Researcher: The target is an Hpt domain-containing protein from Micrococcaceae: MPLVDATVLEELEDELAGSGLAQRFARDYTAMWDQRYTRLAAAVESQDRASALDAVISLKITSAMVGGLRLAKLAELLEAVIRRGDFGEGQLLMGRVAEDGGQTVSELQATYILEND

The starting nanobody is: EVQLLESGGGEVQPGGSLRLSCAASGSTFGNVMMSWYRQAPGKQREWVSTIILSRGIYYAESVKGRFTISRDNAKNTLYLQMSSLRAEDTAVYYCARVFLDTGRGFTFYLYWGQGTLVTVKP

Computed backbone of the complex, before any changes:
Amino acid sequence: MPLVDATVLEELEDELAGSGLAQRFARDYTAMWDQRYTRLAAAVESQDRASALDAVISLKITSAMVGGLRLAKLAELLEAVIRRGDFGEGQLLMGRVAEDGGQTVSELQATYILEND
Amino acid sequence: EVQLLESGGGEVQPGGSLRLSCAASGSTFGNVMMSWYRQAPGKQREWVSTIILSRGIYYAESVKGRFTISRDNAKNTLYLQMSSLRAEDTAVYYCARVFLDTGRGFTFYLYWGQGTLVTVKP
Repeated sequence: MPLVDATVLEELEDELAGSGLAQRFARDYTAMWDQRYTRLAAAVESQDRASALDAVISLKITSAMVGGLRLAKLAELLEAVIRRGDFGEGQLLMGRVAEDGGQTVSELQATYILEND
Repeated sequence: EVQLLESGGGEVQPGGSLRLSCAASGSTFGNVMMSWYRQAPGKQREWVSTIILSRGIYYAESVKGRFTISRDNAKNTLYLQMSSLRAEDTAVYYCARVFLDTGRGFTFYLYWGQGTLVTVKP
């Protein structure tokens, strides 16, 4: 079952009157994935709560915007864990973030980047 | 309930500048996508600019290089700095907050301000 729900970006494109912004979101998301993941992982590793919250909220919102629903829900779980200071559980969740993130990027590349080129 | 209030509109000469503000009540901007839209008389609403968090900044081609979107999370305020204004920029400018309900299959909810009029004299 795919991790990306294509109807999310379709609805967003409708709201933006065909501006191409949805395609830019998908391209930016995939281009920035490694950097975004690295920032989150480093903040969790160092137990930097403020940086980890900023990074995980960014992950949640951007994943939701591109239709990455499983990853967005995982980021929501991780956000709650970070807020309560449970960096042990936070570290355990990072493996799932990496796995789901990789698949999310792959699906976006196949659906939005290759299809529109 | 979130309420959005725009301000900073007015009359300006071509080539002039204005800074629009959008104050929000009830919650911070840190967790949402914020946008500016405009509607000129007799035309459809047009997307102007979007900011997601602090780093996802996007512009319509018609305003790129002339308008700058920003936000101040501490003041719960979204800004649009407009420069090199032209007659075709005359419109009512609206800010919008896009709320995504992840618990309901990612349903989009739009909250709009009441608008602020920008008039660029011919």

Modeller: All the structures and binding outcomes here are computed predictions, not measurements.

Researcher: Numbering each chain sequentially, what do Phe29Ser and Met33Glu do in the binder's CDR1?

Modeller: Phe29 has no consistent contact, while Met33 rests against target Phe25 and Met65. The pair is predicted to weaken binding relative to the starting design, our reference. No reliable pose emerges, but a charge probably suits those nonpolar neighbours poorly.

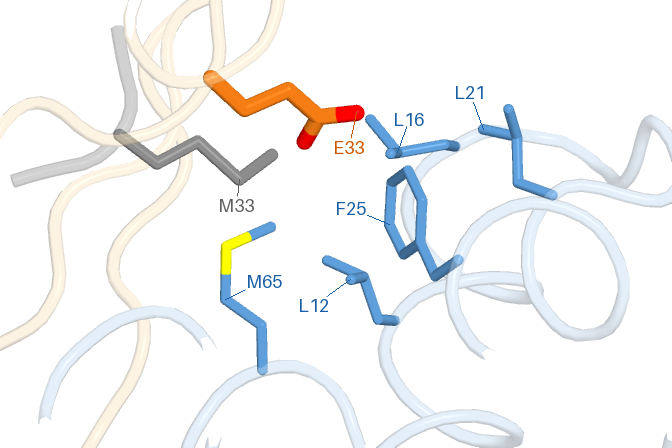
Met33Glu, with the old side chain gray, the new one orange, and target residues including Phe25 and Met65 blue. These views use one predicted model apiece and draw its polar contacts as dashes; the text follows the consensus of the predictions, so the two can differ.

Researcher: And Met33His alone, at that same patch?

Modeller: It is expected to hurt. Its placement is uncertain, though a rigid, polar ring may be a poor substitute for flexible, hydrophobic methionine.

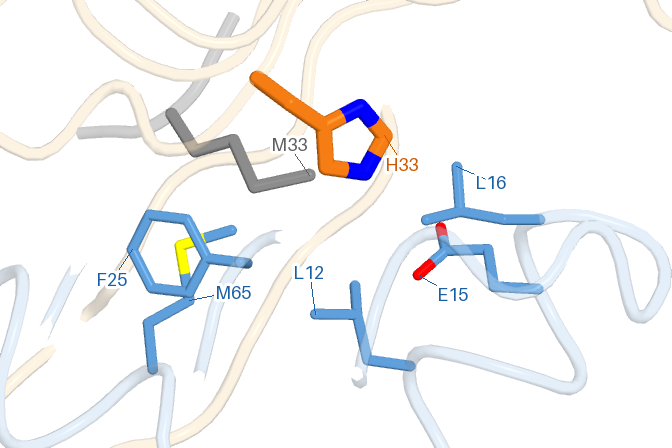
Met33His with target Leu12, Leu16, Phe25 and Met65.

Researcher: What about Tyr58Val with Phe106Asp?

Modeller: Tyr58, in CDR2, lies against target Leu21, Arg24, Phe25 and Asp28, hydrogen bonding to the last. Phe106, in CDR3, covers target Ala64, Leu69 and Ala72. The predicted effect is negative. Without a dependable pose, lost aromatic packing is only a plausible cause.

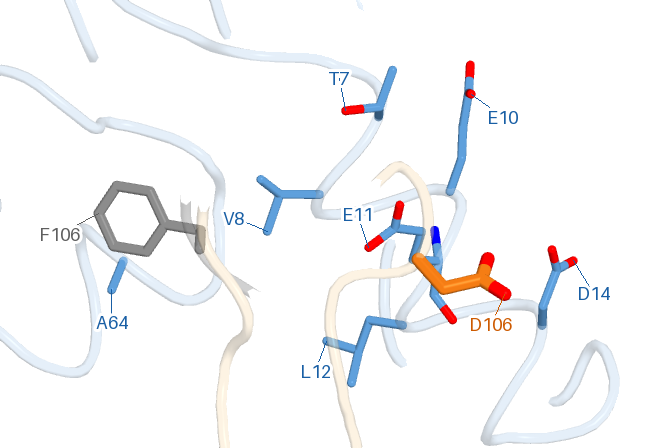
Phe106Asp, laid onto the reference pose, with target Val8, Glu11, Leu12 and Ala64.

Researcher: How does Arg55Glu fare in CDR2?

Modeller: Arg55 sits near another positive charge, target Arg39. Reversing it is predicted to strengthen binding, and this mutant becomes the reference. Glu55 forms a salt bridge with target Arg36, and both touches and hydrogen bonds to target Ser58. Repulsion has probably given way to attraction.

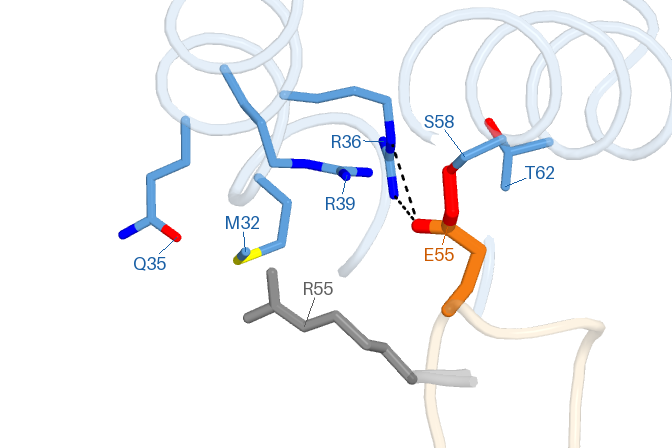
Arg55Glu with target Arg36, Arg39 and Ser58.

Researcher: What happens with Thr102Asn and Phe108Glu in CDR3?

Modeller: Thr102 grazes target Glu76, and Phe108 nestles against target Val8, Ala64 and Met65. The mutant is predicted to be strongly deleterious. It cannot be placed reliably. Putting a carboxylate on a hydrophobic surface is the likelier problem, but the mutations aren't separated.

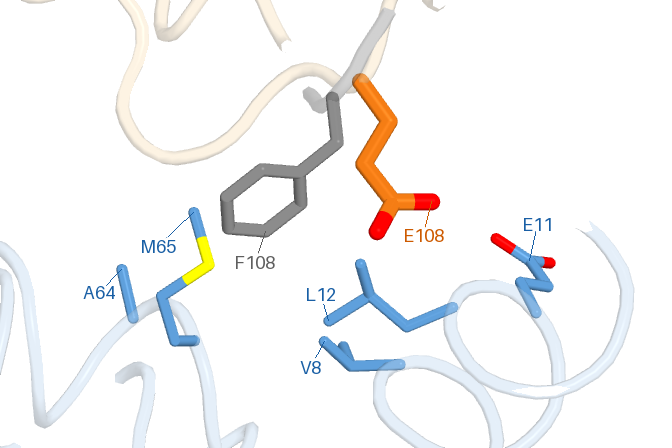
Phe108Glu with target Val8, Ala64 and Met65.

Researcher: And Gly56Phe with Val98Arg?

Modeller: Gly56, in CDR2, has no stable partner, and Val98, in CDR3, touches target Leu12. Together the mutations are expected to help, and both enter the reference. Phe56 reaches target Phe25, Asp28 and Met32, while Arg98 makes a salt bridge with target Glu15. Binder Leu100 also gains target Ile61, though binder Phe108 loses target Val8. Filling unused space, pairing charges, or both could explain the gain.

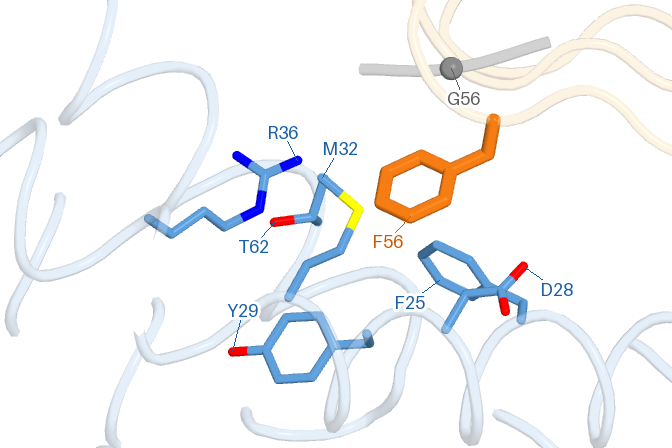
Gly56Phe with target Phe25, Asp28 and Met32.

Researcher: What do Tyr58Phe and Thr102Gly do?

Modeller: Tyr58 has its ring packing and its hydrogen bond to target Asp28; Thr102 only brushes target Lys60 and Glu76. This pair is predicted to weaken binding. Phe58 keeps target Leu21, Arg24 and Phe25 but loses Asp28, and Gly102 just skims Glu76. The missing tyrosine hydroxyl is a reasonable suspect.

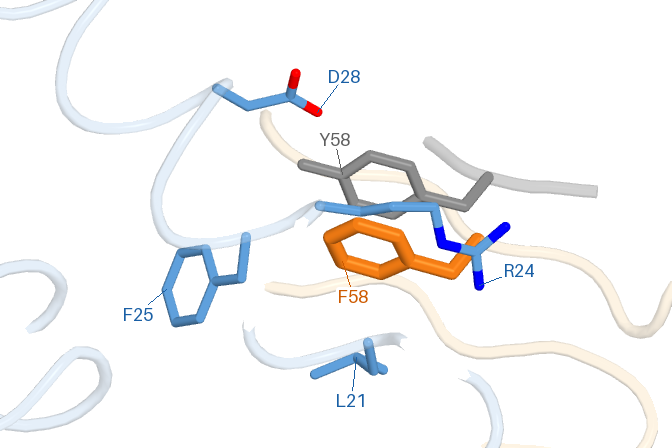
Tyr58Phe with target Leu21, Arg24, Phe25 and Asp28.

Researcher: Suppose Thr102Gly comes with Ser54Glu instead?

Modeller: Ser54, in CDR2, makes no lasting contact, and Thr102 has those same light ones. The mutant is predicted to be neutral, so the reference stays. Glu54 finds no partner, and Gly102 again skims target Glu76. Glycine thus looks tolerable here, which points toward Tyr58Phe as the previous mutant's problem.

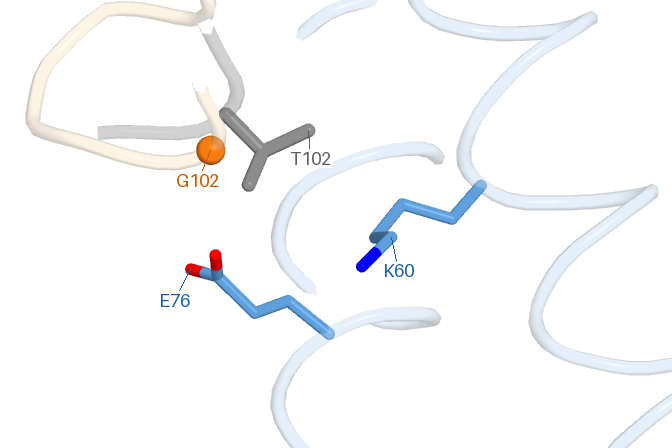
Thr102Gly with target Lys60 and Glu76.

Researcher: What about Phe56Tyr with the reversion Arg98Val?

Modeller: Phe56 lies on target Phe25, Asp28 and Met32, and Arg98 pairs with target Glu15. The predicted effect is negligible, and neither mutation is kept. Tyr56 trades Met32 for a hydrogen bond to target Arg36, while Val98 hardly reaches target Leu12. Either the lost salt bridge matters little or the new hydrogen bond compensates.

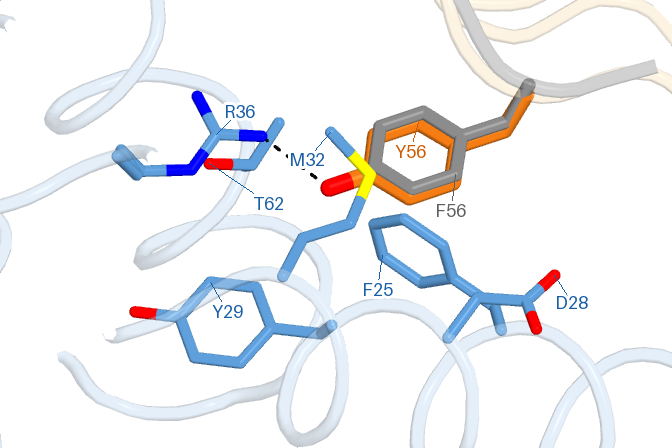
Phe56Tyr with target Phe25, Asp28, Met32 and Arg36.

Researcher: And Asn31Pro with Ser54Asp?

Modeller: Neither Asn31, in CDR1, nor Ser54 consistently touches the target. The pair is predicted to be beneficial and joins the reference. The new residues have no steady partners either, so contacts don't explain this. Proline might stiffen its loop, or aspartate might suit the target's arginines from a distance.

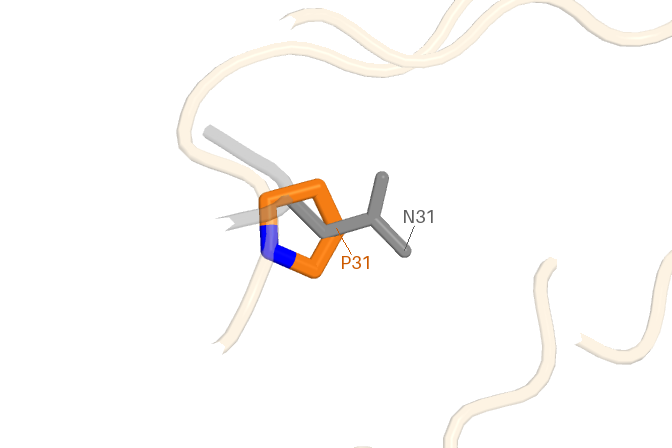
Asn31Pro, with no target residue near enough to be drawn.

Researcher: How do Tyr58Met and Phe106Asp fare together?

Modeller: Tyr58 contacts target Leu21, Arg24 and Phe25 and bonds to Asp28. Phe106 now spans target Lys60, Ala64, Leu69, Ala72 and Lys73. Replacing both is expected to hurt badly. Met58 retains only Leu21 and Arg24, and Asp106 holds no regular contact. Despite the lysines, that site seems to favor a large nonpolar group, which can lie along their hydrocarbon stems.

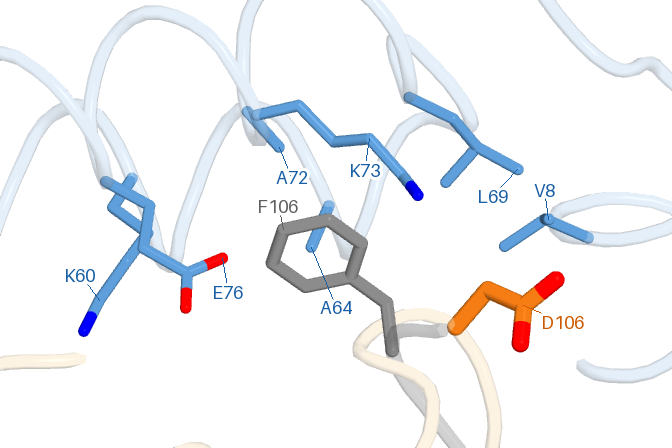
Phe106Asp with target Lys60, Ala64, Leu69, Ala72 and Lys73.

Researcher: What about Met33Ile with Phe56Ile?

Modeller: In this reference, Met33 meets target Leu12, Leu16 and Met65, and Phe56 meets target Phe25, Asp28 and Met32. The predicted effect is strongly negative. Ile33 keeps only Met65 and Ile56 only Phe25. Other contacts shift too, with binder Val32 losing target Met65 and binder Phe106 losing target Leu69. Isoleucine branches near the backbone and may lack the reach or shape for one or both sites.

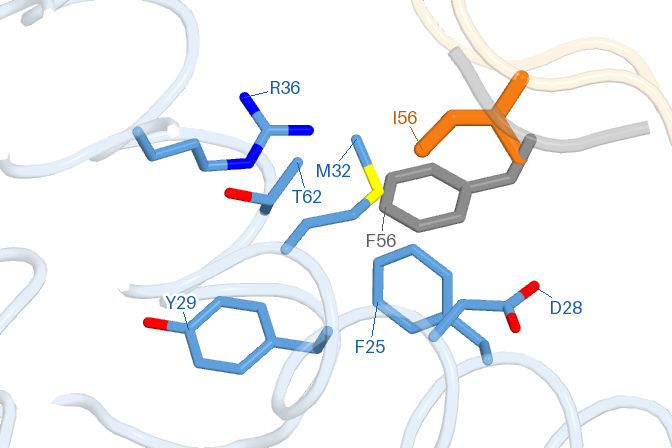
Phe56Ile with target Phe25, Asp28 and Met32.

Researcher: And Met33Leu by itself, starting from those same contacts?

Modeller: It is predicted to be neutral and isn't carried forward. Leu33 also touches only target Met65, so a suitably shaped hydrophobic residue may suffice without reaching the target's leucines. That casts suspicion on Phe56Ile in the previous mutant, although isoleucine at 33 could carry its own cost.

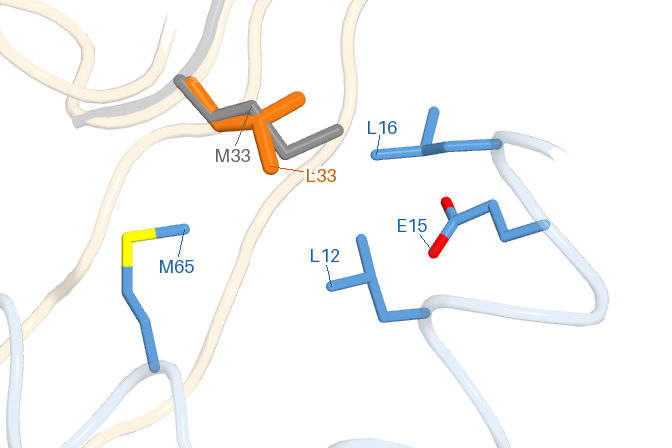
Met33Leu with target Leu12, Leu16 and Met65.

Researcher: What happens with Ile52Thr and Tyr58Phe?

Modeller: Ile52, in CDR2, sits on target Phe25 and Met65, and Tyr58 packs nearby while bonding to target Asp28. The mutant is predicted to weaken binding greatly. Both new residues keep the packing, but that hydrogen bond goes. Binder Glu55 loses its bonds to target Arg36 and Ser58, although binder Asp54 picks up Arg36, and binder Met33 swaps target Met65 for Phe25. A polar threonine on the hydrophobic patch may compound the loss of tyrosine's hydroxyl.

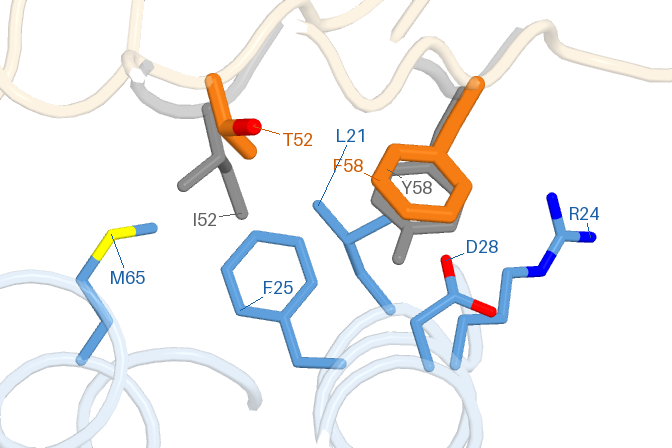
Tyr58Phe and Ile52Thr with target Phe25, Asp28 and Met65.

Researcher: And Thr102Gln with Phe108Trp?

Modeller: Thr102 now leans on target Lys60 and hydrogen bonds to target Glu76, while Phe108 covers target Ala64 and Met65. The combination is expected to hurt. Gln102 touches and bonds to Lys60 but loses Glu76, Trp108 keeps only Met65, and binder Leu100 leaves target Ile61. The bulkier ring may unsettle the loop, though either mutation could be responsible.

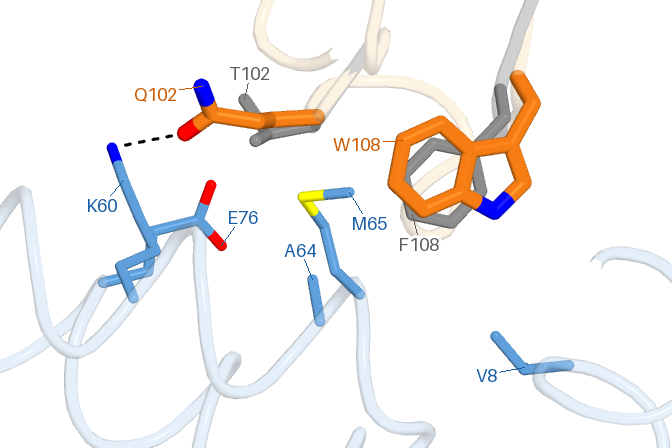
Phe108Trp and Thr102Gln with target Lys60, Ala64, Met65 and Glu76.

Researcher: What do Phe56Ala and Tyr58Phe do?

Modeller: Both original rings meet target Phe25 and Asp28, with Phe56 extending to target Met32. The pair is predicted to be highly deleterious. Ala56 merely grazes Asp28, and Phe58 packs against target Leu21, Arg24, Phe25 and Asp28 without a hydrogen bond. Removing the ring at 56 probably leaves a gap on top of the lost bond.

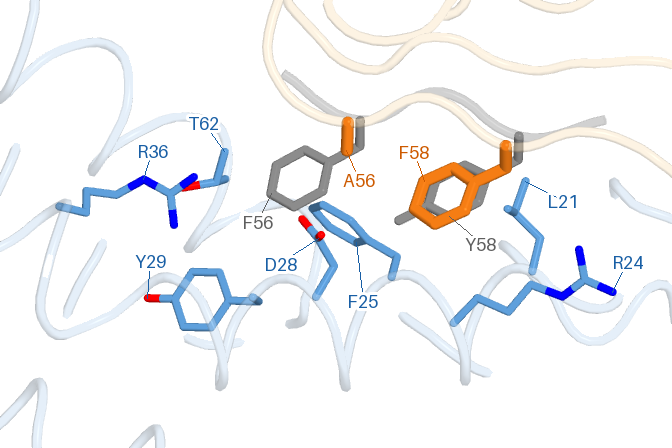
Tyr58Phe and Phe56Ala with target Leu21, Arg24, Phe25 and Asp28.

Researcher: How does Tyr58Met fare alone?

Modeller: It removes the ring from target Leu21, Arg24 and Phe25, and the hydroxyl from Asp28. The predicted effect is negative. Met58 reaches just Leu21 and Arg24, so hydrophobicity alone seems insufficient. The drop is smaller than when Phe106Asp accompanies it, suggesting that mutation adds its own penalty.

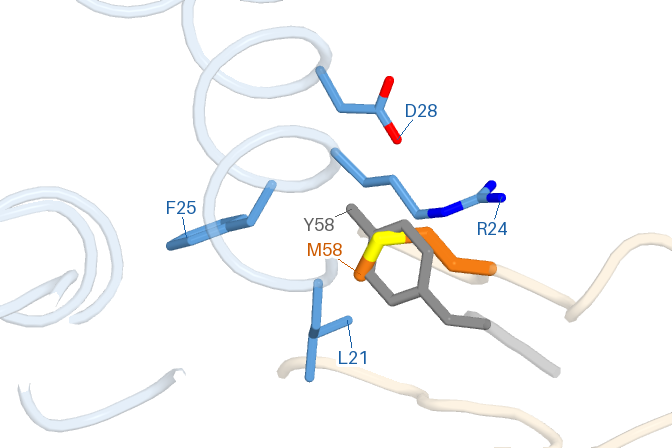
Tyr58Met with target Leu21, Arg24, Phe25 and Asp28.

Researcher: What about Ile52Met with Phe106Ser?

Modeller: Ile52 touches target Phe25 and Met65, and Phe106 occupies the site around target Ala64, Leu69 and Ala72. This mutant is predicted to weaken binding sharply. Met52 preserves both contacts, whereas Ser106 has no stable partner. Losing the aromatic ring is the likelier cause, though methionine may contribute.

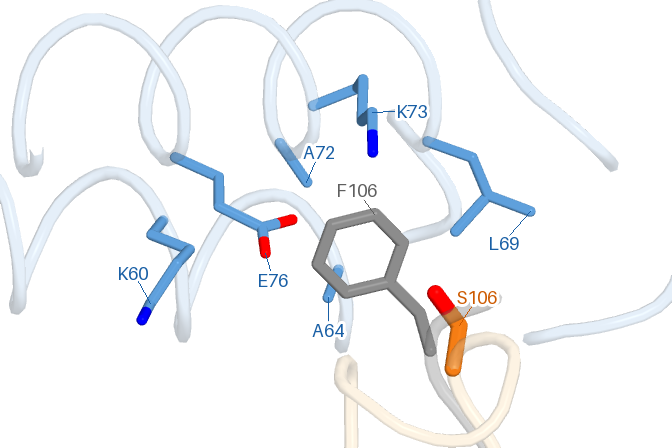
Phe106Ser with target Lys60, Ala64, Leu69, Ala72 and Lys73.

Researcher: And Tyr58Gln?

Modeller: Again the tyrosine starts against target Leu21, Arg24 and Phe25, bonded to Asp28. Glutamine is expected to hurt. It touches Leu21 and hydrogen bonds to Arg24, but loses Phe25 and Asp28. A different hydrogen bond apparently cannot replace tyrosine's combination of ring and hydroxyl.

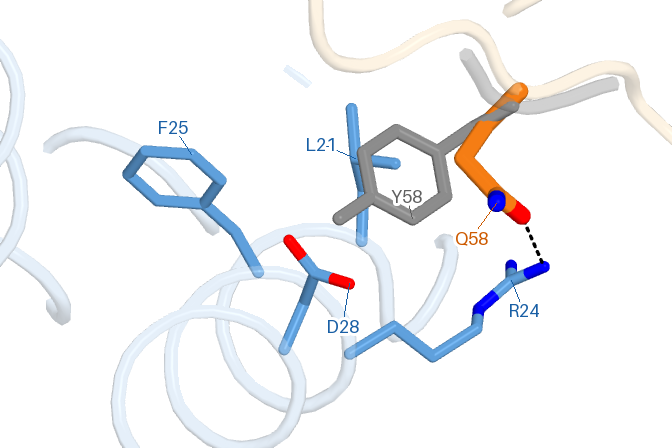
Tyr58Gln with target Leu21, Arg24, Phe25 and Asp28.

Researcher: Which design comes out best overall?

Modeller: The reference carrying Asn31Pro, Ser54Asp, Arg55Glu, Gly56Phe and Val98Arg. It is predicted to bind far better than the starting nanobody, with moderate confidence in the modelled interface. Its sequence is: EVQLLESGGGEVQPGGSLRLSCAASGSTFGPVMMSWYRQAPGKQREWVSTIILDEFIYYAESVKGRFTISRDNAKNTLYLQMSSLRAEDTAVYYCARRFLDTGRGFTFYLYWGQGTLVTVKP

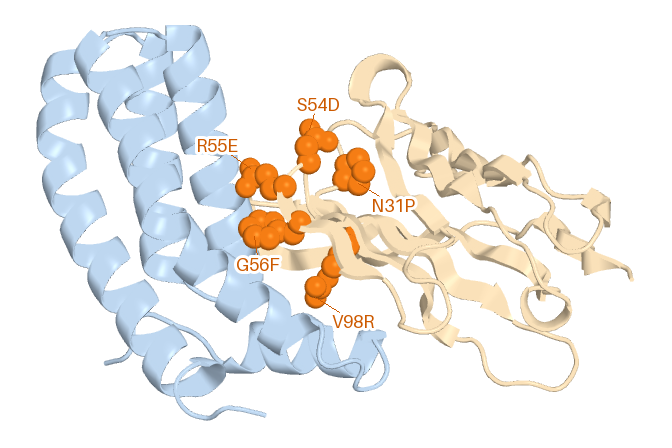
The final complex, with the target pale blue, the binder pale orange, and side chains that differ from the start as orange spheres.

Researcher: So what does this target want from a binder?

Modeller: The predictions favor hydrophobic coverage of its helices, especially around target Phe25 and Met65, supported by matched polar contacts. On the binder, that means tyrosine at 58, whose hydroxyl reaches target Asp28, an aromatic ring at 56, and methionine or leucine at 33. Ile52, Phe106 and Phe108 look worth keeping, although the evidence for them, as for 56, comes from double mutants.

Glutamate is favored over arginine at binder position 55, facing target Arg36 and Arg39. Binder Arg98 complements target Glu15 but may be dispensable, and binder Pro31 and Asp54 are favored as a pair for reasons that remain unclear.

The predictions argue against charged or polar replacements on the hydrophobic patches, and against shrinking the rings at binder positions 56, 58 and 106. Extra bulk may not help either, judging by the mutant with tryptophan at 108.